Editing a minibinder against a CENP-V/GFA domain-containing protein

The starting design is a helical, 91-residue minibinder modelled against a CENP-V/GFA domain-containing protein from Verrucomicrobiota. Every structure, gain, loss and tie here is computed rather than measured.

Target sequence: MEPDPHSDFHSSETGAPFRDCISCGLPFDHAPETPYLVAKSYRRGECIFEYAICEDCRTSMSREFSRDSRQALNLFFQERVNLSERSSLLSHQYVPAPWIQKCAACEKPRNEAESYSLGGMLLGSDMIYDPYPLCLCGNCEEEIQSLLSPGTKGIWDEFVDTHFDGPPSNLEDLPVKGRPVLF

Starting design: MDEIYRNWMKFARAELVRAFKDDPEAVEVLRNMSDEDLAELLDELIELAGEDEEVREMMESNPYLKNFYVFDYLRENGPGESFKEIVRSFR

A model of the two together, with the target as the first chain:
């Protein structure tokens, strides 16, 4: 049986598509016109954090970010990811693999990264392409975190602390502790 | 028209339908317009949203993301009458 083309964005915990927004509890199958983001963070091939968040909640959280942080994130994606060039190179690829085979920012191959995160946008059962889906390696995740003001880090840290207790127990011996990625 | 463009326009339509949810006439226009008209509508909404100084600065720093800045603006502020008039002009 060939892999499901969206399987990279299924819950690793259940093996199935995400069902609910982590923030507000919105059931996605009862709101087929509400886009949502899936983010999954990996260490040594194991998913250590995952979440799905509806666009309303994601936008609401990002609205509370400082102006300087929003601008810095915007410039990071303009300068480091080169979204226009990426779109030109990938515009005819209708499956996730080419979009996530390497870090969108530094181009490190995903299979060479000790840690990485995937971000994907979905609407109902459909994957939405361009600029998603994305892969960011652990080093580029750290770079993004370094761009955030303390107040903005506090908002993100509170979200993480509210919804996550840490990596799954079978990954407790990893040498580096990860955190969920802000997409 | 390629599949990525069609999927993106499906996403953009969903974003706008939700942003205008309290105006059933605008929602009806959005659901029934062609992708070509939707692209033209998005360009007009970008111009109108860019009258807000913060939105304009974000759009100037990353023009590739202009549509996302429009969606975020509408979700945060709701559509005003000028936005609704533009949508209705595509009847």

Binder helix 1 runs along target loops bearing Glu33 to Pro35, Tyr94 and Leu123 to Asp130. Helix 4 and the following loop meet the target from Arg70 to Ser87, while helix 5 faces target Glu55, Asp56, Thr59, Arg63 and Pro131. All edits are to the binder.

Step 1. The p.Trp8His mutant looks like a large improvement in predicted binding. Trp8, on helix 1, hydrogen bonds to the backbone of target Asp130. Histidine keeps that bond, adds one to the Tyr129 backbone and rests against Asp130, while binder Asn7 gains contacts with target Ile128 and Tyr129. Some contacts elsewhere lapse, but the smaller polar ring appears to suit this exposed backbone. The variant becomes the current lead.

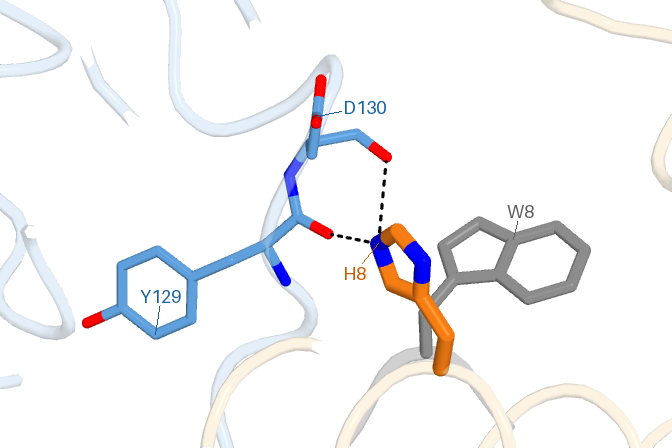
The p.Trp8His edit beside target Tyr129 and Asp130, with the old side chain gray, the new one orange and target residues blue. The close-ups each come from a single predicted structure, whose polar contacts are dashed; the text follows the consensus of the predictions, so the two can differ.

Step 2. The expectation is that p.Glu15Arg + p.Arg18Val + p.Arg31Lys greatly weakens binding. In the current lead, binder Glu15 touches target Pro35, Arg18 bonds to target Thr34 and Asp56, and Arg31 pairs with target Glu33. The variant cannot be placed reliably, so there are no new contacts to explain the loss.

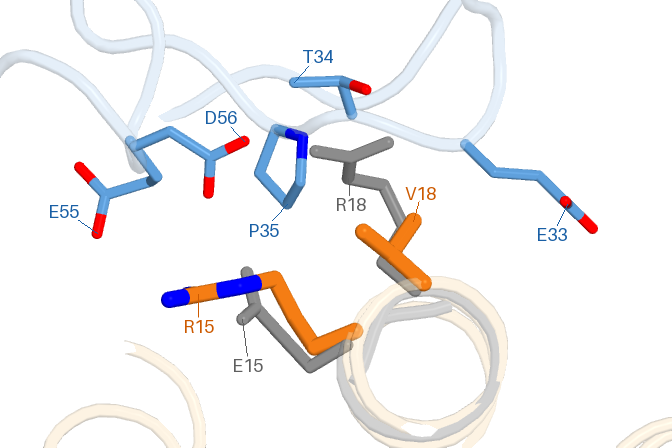
The p.Arg18Val and p.Glu15Arg edits, laid onto the earlier pose, near target Glu33, Thr34, Pro35, Glu55 and Asp56.

Step 3. What p.Glu76Ile is predicted to do to binding is strengthen it. Glu76, on helix 5, lies against target Arg63 without forming a salt bridge. Isoleucine touches both Arg63 and target Thr59, suggesting that this spot rewards nonpolar packing against their carbon atoms more than an opposite charge. The edit is carried forward.

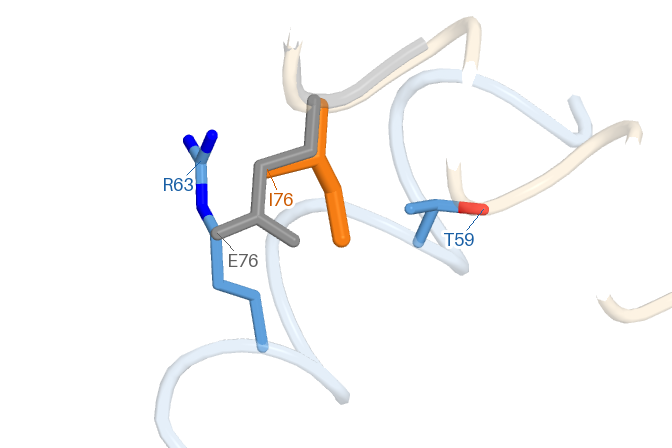
The p.Glu76Ile edit beside target Thr59 and Arg63.

Step 4. Against the target, the p.Phe68Tyr variant is computed to perform on par with the current lead. This helix 5 ring keeps its contact with target Pro131 and now also reaches Tyr132. Either aromatic ring seems able to cover the proline, and Phe68 stays.

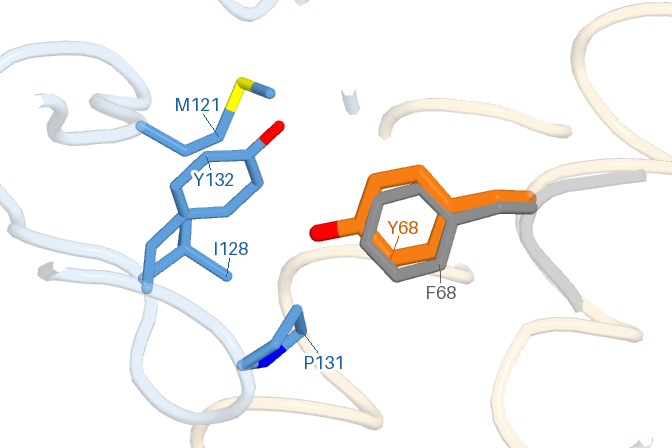
The p.Phe68Tyr edit among target Met121, Ile128, Pro131 and Tyr132.

Step 5. Modelling suggests that, with p.Arg75Tyr, the binder loses affinity. Arg75, on helix 5, lies across target Glu55, Asp56 and Thr59 and forms a salt bridge with Asp56. Tyrosine still touches Asp56 and Thr59 but brings no positive charge to this acidic patch, a likely cause of the decline. The edit is dropped.

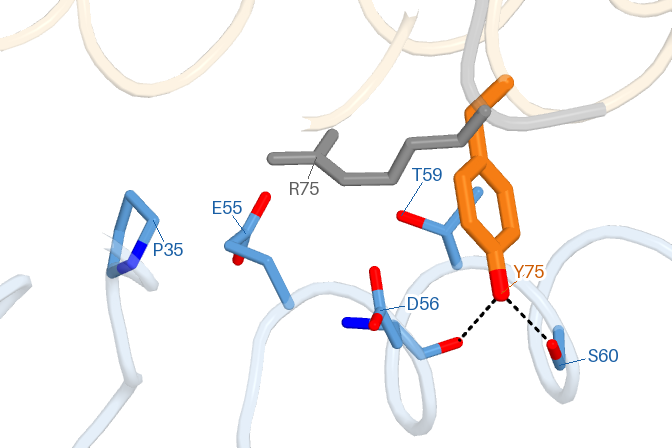
The p.Arg75Tyr edit near target Glu55, Asp56 and Thr59.

Step 6. Once p.Asp72Ser is in the sequence, predicted affinity is much lower. Asp72, on helix 5, presses against target Thr59 and hydrogen bonds to it, whereas the shorter serine hardly reaches it. That bond may outweigh any repulsion between Asp72 and nearby target Glu55. The aspartate stays.

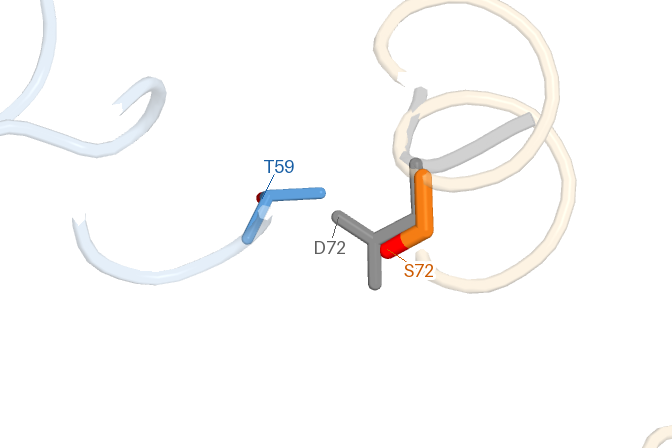
The p.Asp72Ser edit beside target Thr59.

Step 7. The p.Arg18Asp mutant looks like a setback for predicted binding. Arg18, on helix 1, hydrogen bonds to target Thr34 and forms a salt bridge with Asp56. Aspartate loses both and sets a negative charge near Asp56, probably turning attraction into repulsion. The current lead stands.

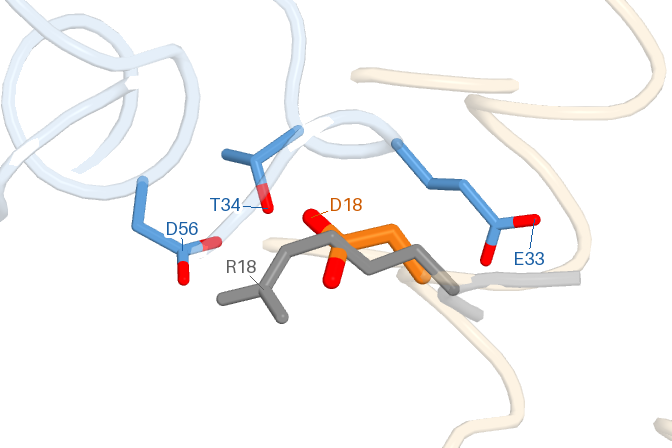
The p.Arg18Asp edit near target Glu33, Thr34 and Asp56.

Step 8. The expectation is that p.Glu15Gln leaves binding about the same. Glutamine preserves this helix 1 contact with target Pro35 and replaces a like-charge encounter with Glu55 by a hydrogen bond. However, binder Arg18 lets go of target Thr34, which may cancel the benefit. The edit is not kept.

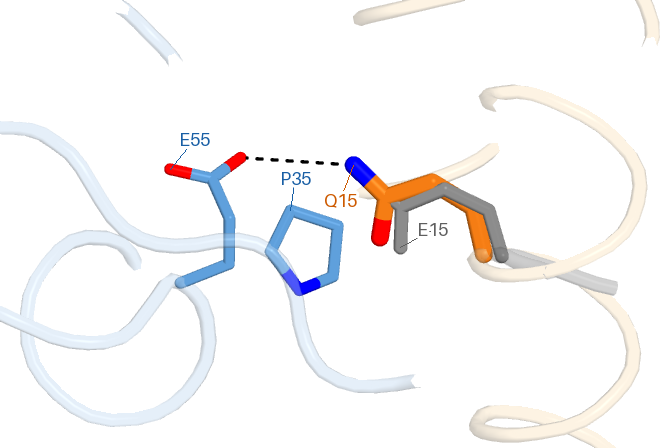
The p.Glu15Gln edit beside target Pro35 and Glu55.

Step 9. The predicted effect of p.Tyr5Phe + p.Val17Lys + p.Tyr64His is to strengthen binding. On helix 1, position 5 has no lasting target contact in either form, while Lys17 turns valine's simple contact with target Glu33 into a salt bridge as binder Arg31 loses its own. In the loop, His64 keeps tyrosine's contact with target Leu83 and bond to Asp130 but gives up Ser87. Binder Arg75 also gains bonds to target Glu55 and Thr59. The new charge pairs plausibly help, though no single edit can be credited. All three enter the current lead.

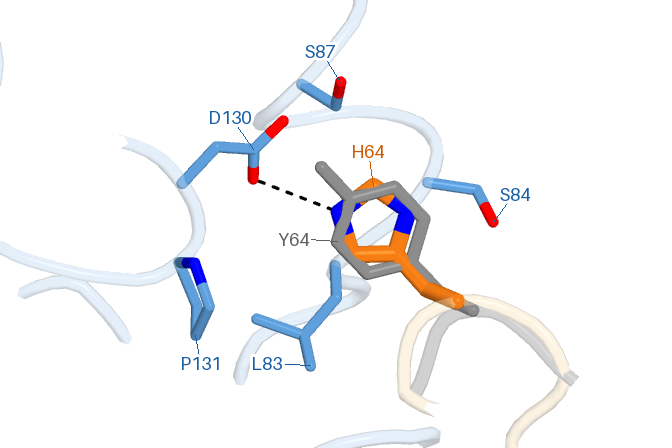
The p.Tyr64His edit near target Leu83, Ser87 and Asp130.

Step 10. Against the target, p.Phe68Tyr in this new background is computed to match the current lead. Phe68 now touches target Met121, Pro131 and Tyr132, and tyrosine retains the last two. The hydroxyl again seems to offer no net benefit, so phenylalanine remains.

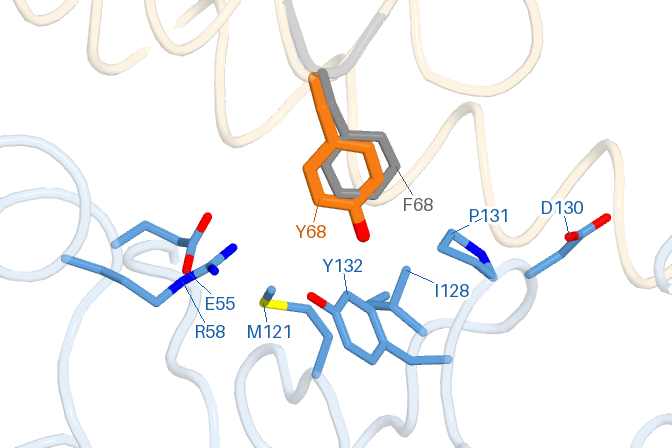
The p.Phe68Tyr edit with target Met121, Pro131, Tyr132 and their neighbours.

Step 11. Modelling suggests that, with p.Ile4Lys + p.His8Trp + p.Met58Glu, the binder loses much of its affinity. On helix 1, Lys4 trades isoleucine's packing against target Ser91, Trp99 and Tyr129 for contacts with Ser87 and Tyr94 and a salt bridge with Asp130. Trp8 only grazes the backbone that histidine bonds to. On helix 4, Met58 spans target Arg70, Gln71 and Asn74, but Glu58 merely brushes Asn74. A new charge pair apparently cannot repay these combined losses, and the set is discarded.

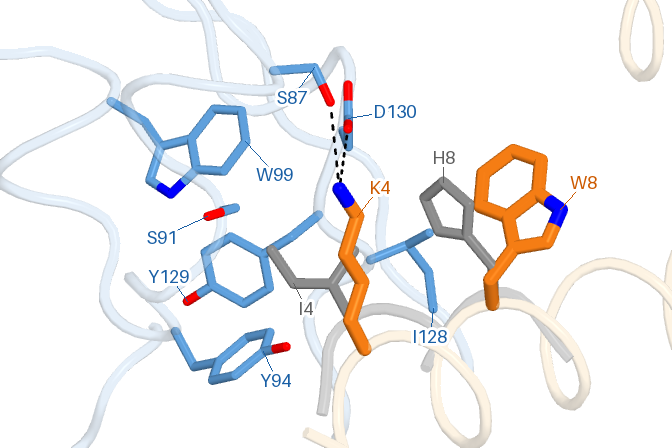
The p.Ile4Lys and p.His8Trp edits near target Ser87, Ser91, Tyr94, Trp99, Tyr129 and Asp130.

Step 12. Once p.Arg18Ser + p.Glu54Trp + p.Ser61Gln is in place, affinity is expected to be far lower. Ser18 offers target Asp56 a hydrogen bond instead of a salt bridge. On helix 4, Trp54 touches target Asn74 where glutamate paired with Arg70, and position 61 switches its hydrogen bond from target Asn74 to Gln78. The whole binder shifts and the start of helix 1 sheds contacts. The lost salt bridges may have helped set its position. None of these edits is kept.

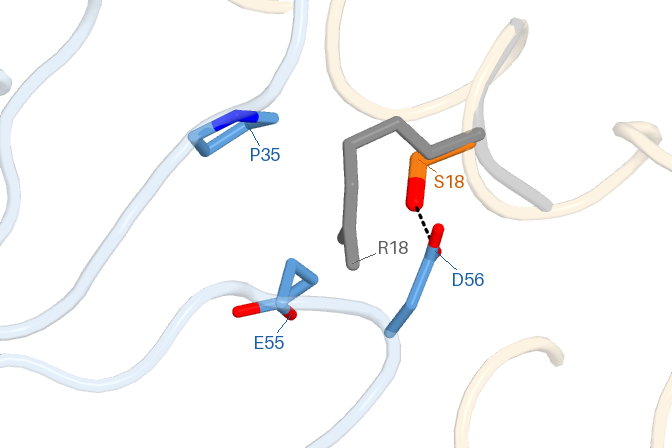
The p.Arg18Ser edit near target Pro35, Glu55 and Asp56, with the old binder laid onto the new pose.

Step 13. The p.His8Tyr + p.Phe68Tyr + p.Tyr69Phe mutant looks like a move backward in predicted binding. Tyr8 loses histidine's bonds to the backbone of target Tyr129 and Asp130. On helix 5, Tyr68 loses target Met121, and Phe69 touches target Asn74 but lacks the hydroxyl that bonded to it. Since p.Phe68Tyr alone is neutral, suspicion falls on position 8, position 69 or both. The current lead is unchanged.

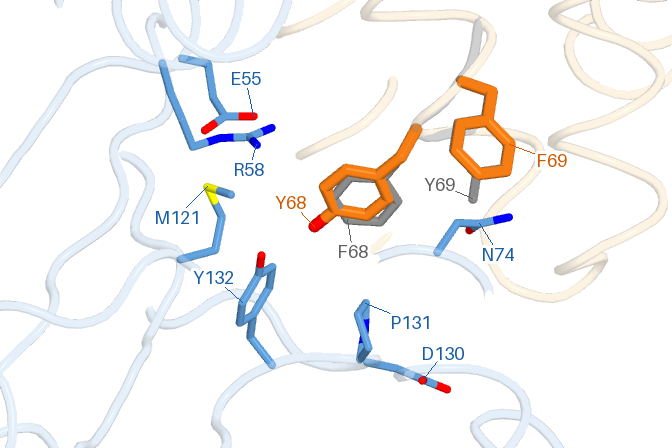
The p.Phe68Tyr and p.Tyr69Phe edits near target Asn74, Met121, Pro131 and Tyr132.

Step 14. Against the target, the p.Arg75Leu variant is computed to perform far worse than the current lead. Arg75 here forms a salt bridge with target Glu55 and a hydrogen bond with Thr59, while leucine only leans on Thr59. As with tyrosine, packing seems a poor substitute for positive charge, and arginine stays.

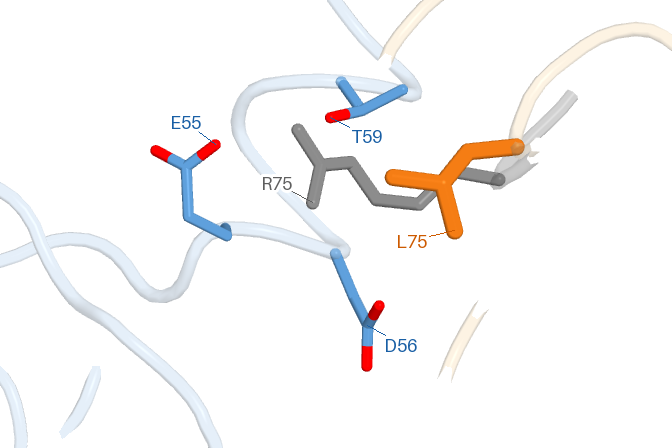
The p.Arg75Leu edit beside target Glu55, Asp56 and Thr59.

Step 15. Modelling suggests that, with p.Ser61Leu, the binder retains its affinity. This helix 4 position exchanges a hydrogen bond to target Asn74 for packing against Asn74 and Leu75. The trade appears even, and the edit is not adopted.

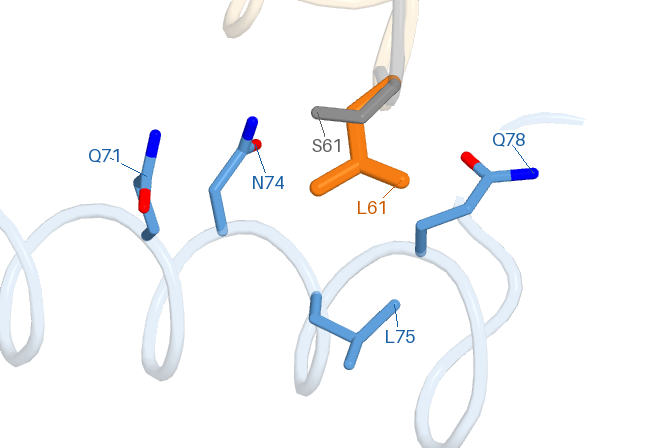
The p.Ser61Leu edit among target Gln71, Asn74, Leu75 and Gln78.

Step 16. Once p.Lys10Met is in the sequence, predicted affinity is essentially unchanged. Lys10, on helix 1, forms a salt bridge with target Asp126. Methionine instead lies against Leu123 and Asp126, perhaps recovering through packing what it loses in charge. Lysine remains.

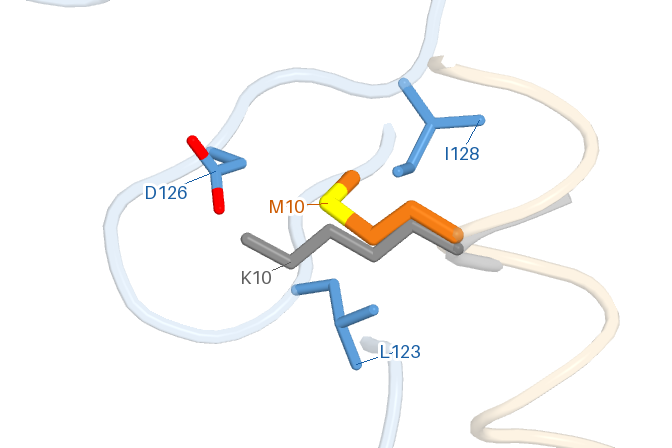
The p.Lys10Met edit near target Leu123, Asp126 and Ile128.

The best design overall comes from step 9 and carries p.Tyr5Phe + p.Trp8His + p.Val17Lys + p.Tyr64His + p.Glu76Ile. It is predicted to bind far better than the start, with a confidently modelled interface.

Final design: MDEIFRNHMKFARAELKRAFKDDPEAVEVLRNMSDEDLAELLDELIELAGEDEEVREMMESNPHLKNFYVFDYLRINGPGESFKEIVRSFR

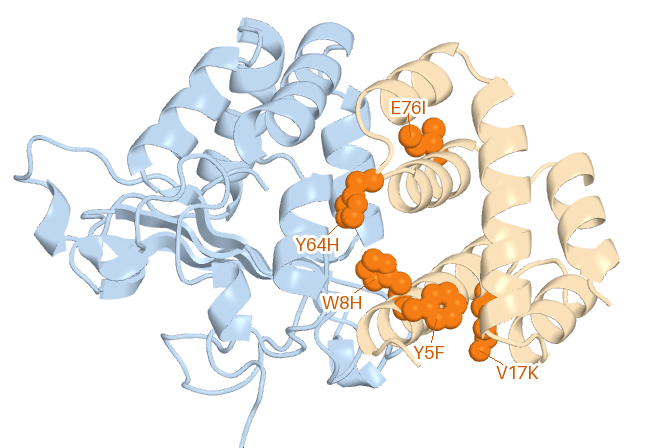
The whole final complex, with the target pale blue, the binder pale orange and side chains that differ from the start as orange spheres.

For this target, the predictions favor histidine at binder position 8, bonding to the backbone of target Tyr129 and Asp130. They favor binder Arg18 and Arg75 at the acidic patch formed by target Glu55 and Asp56, binder Asp72 bonding to target Thr59, and nonpolar Ile76 against target Thr59 and Arg63. Support for the binder's hydrophobic Ile4 and Met58, charged Lys17 and Glu54, and hydrogen-bonding His64 and Tyr69 is less direct, since it comes from combined edits. Binder position 68 accepts phenylalanine or tyrosine, and positions 10, 15 and 61 tolerate the alternatives tried. The predictions argue against bulkier rings at position 8, a negative charge at 18, shortening Asp72 to serine, and uncharged replacements for Arg75.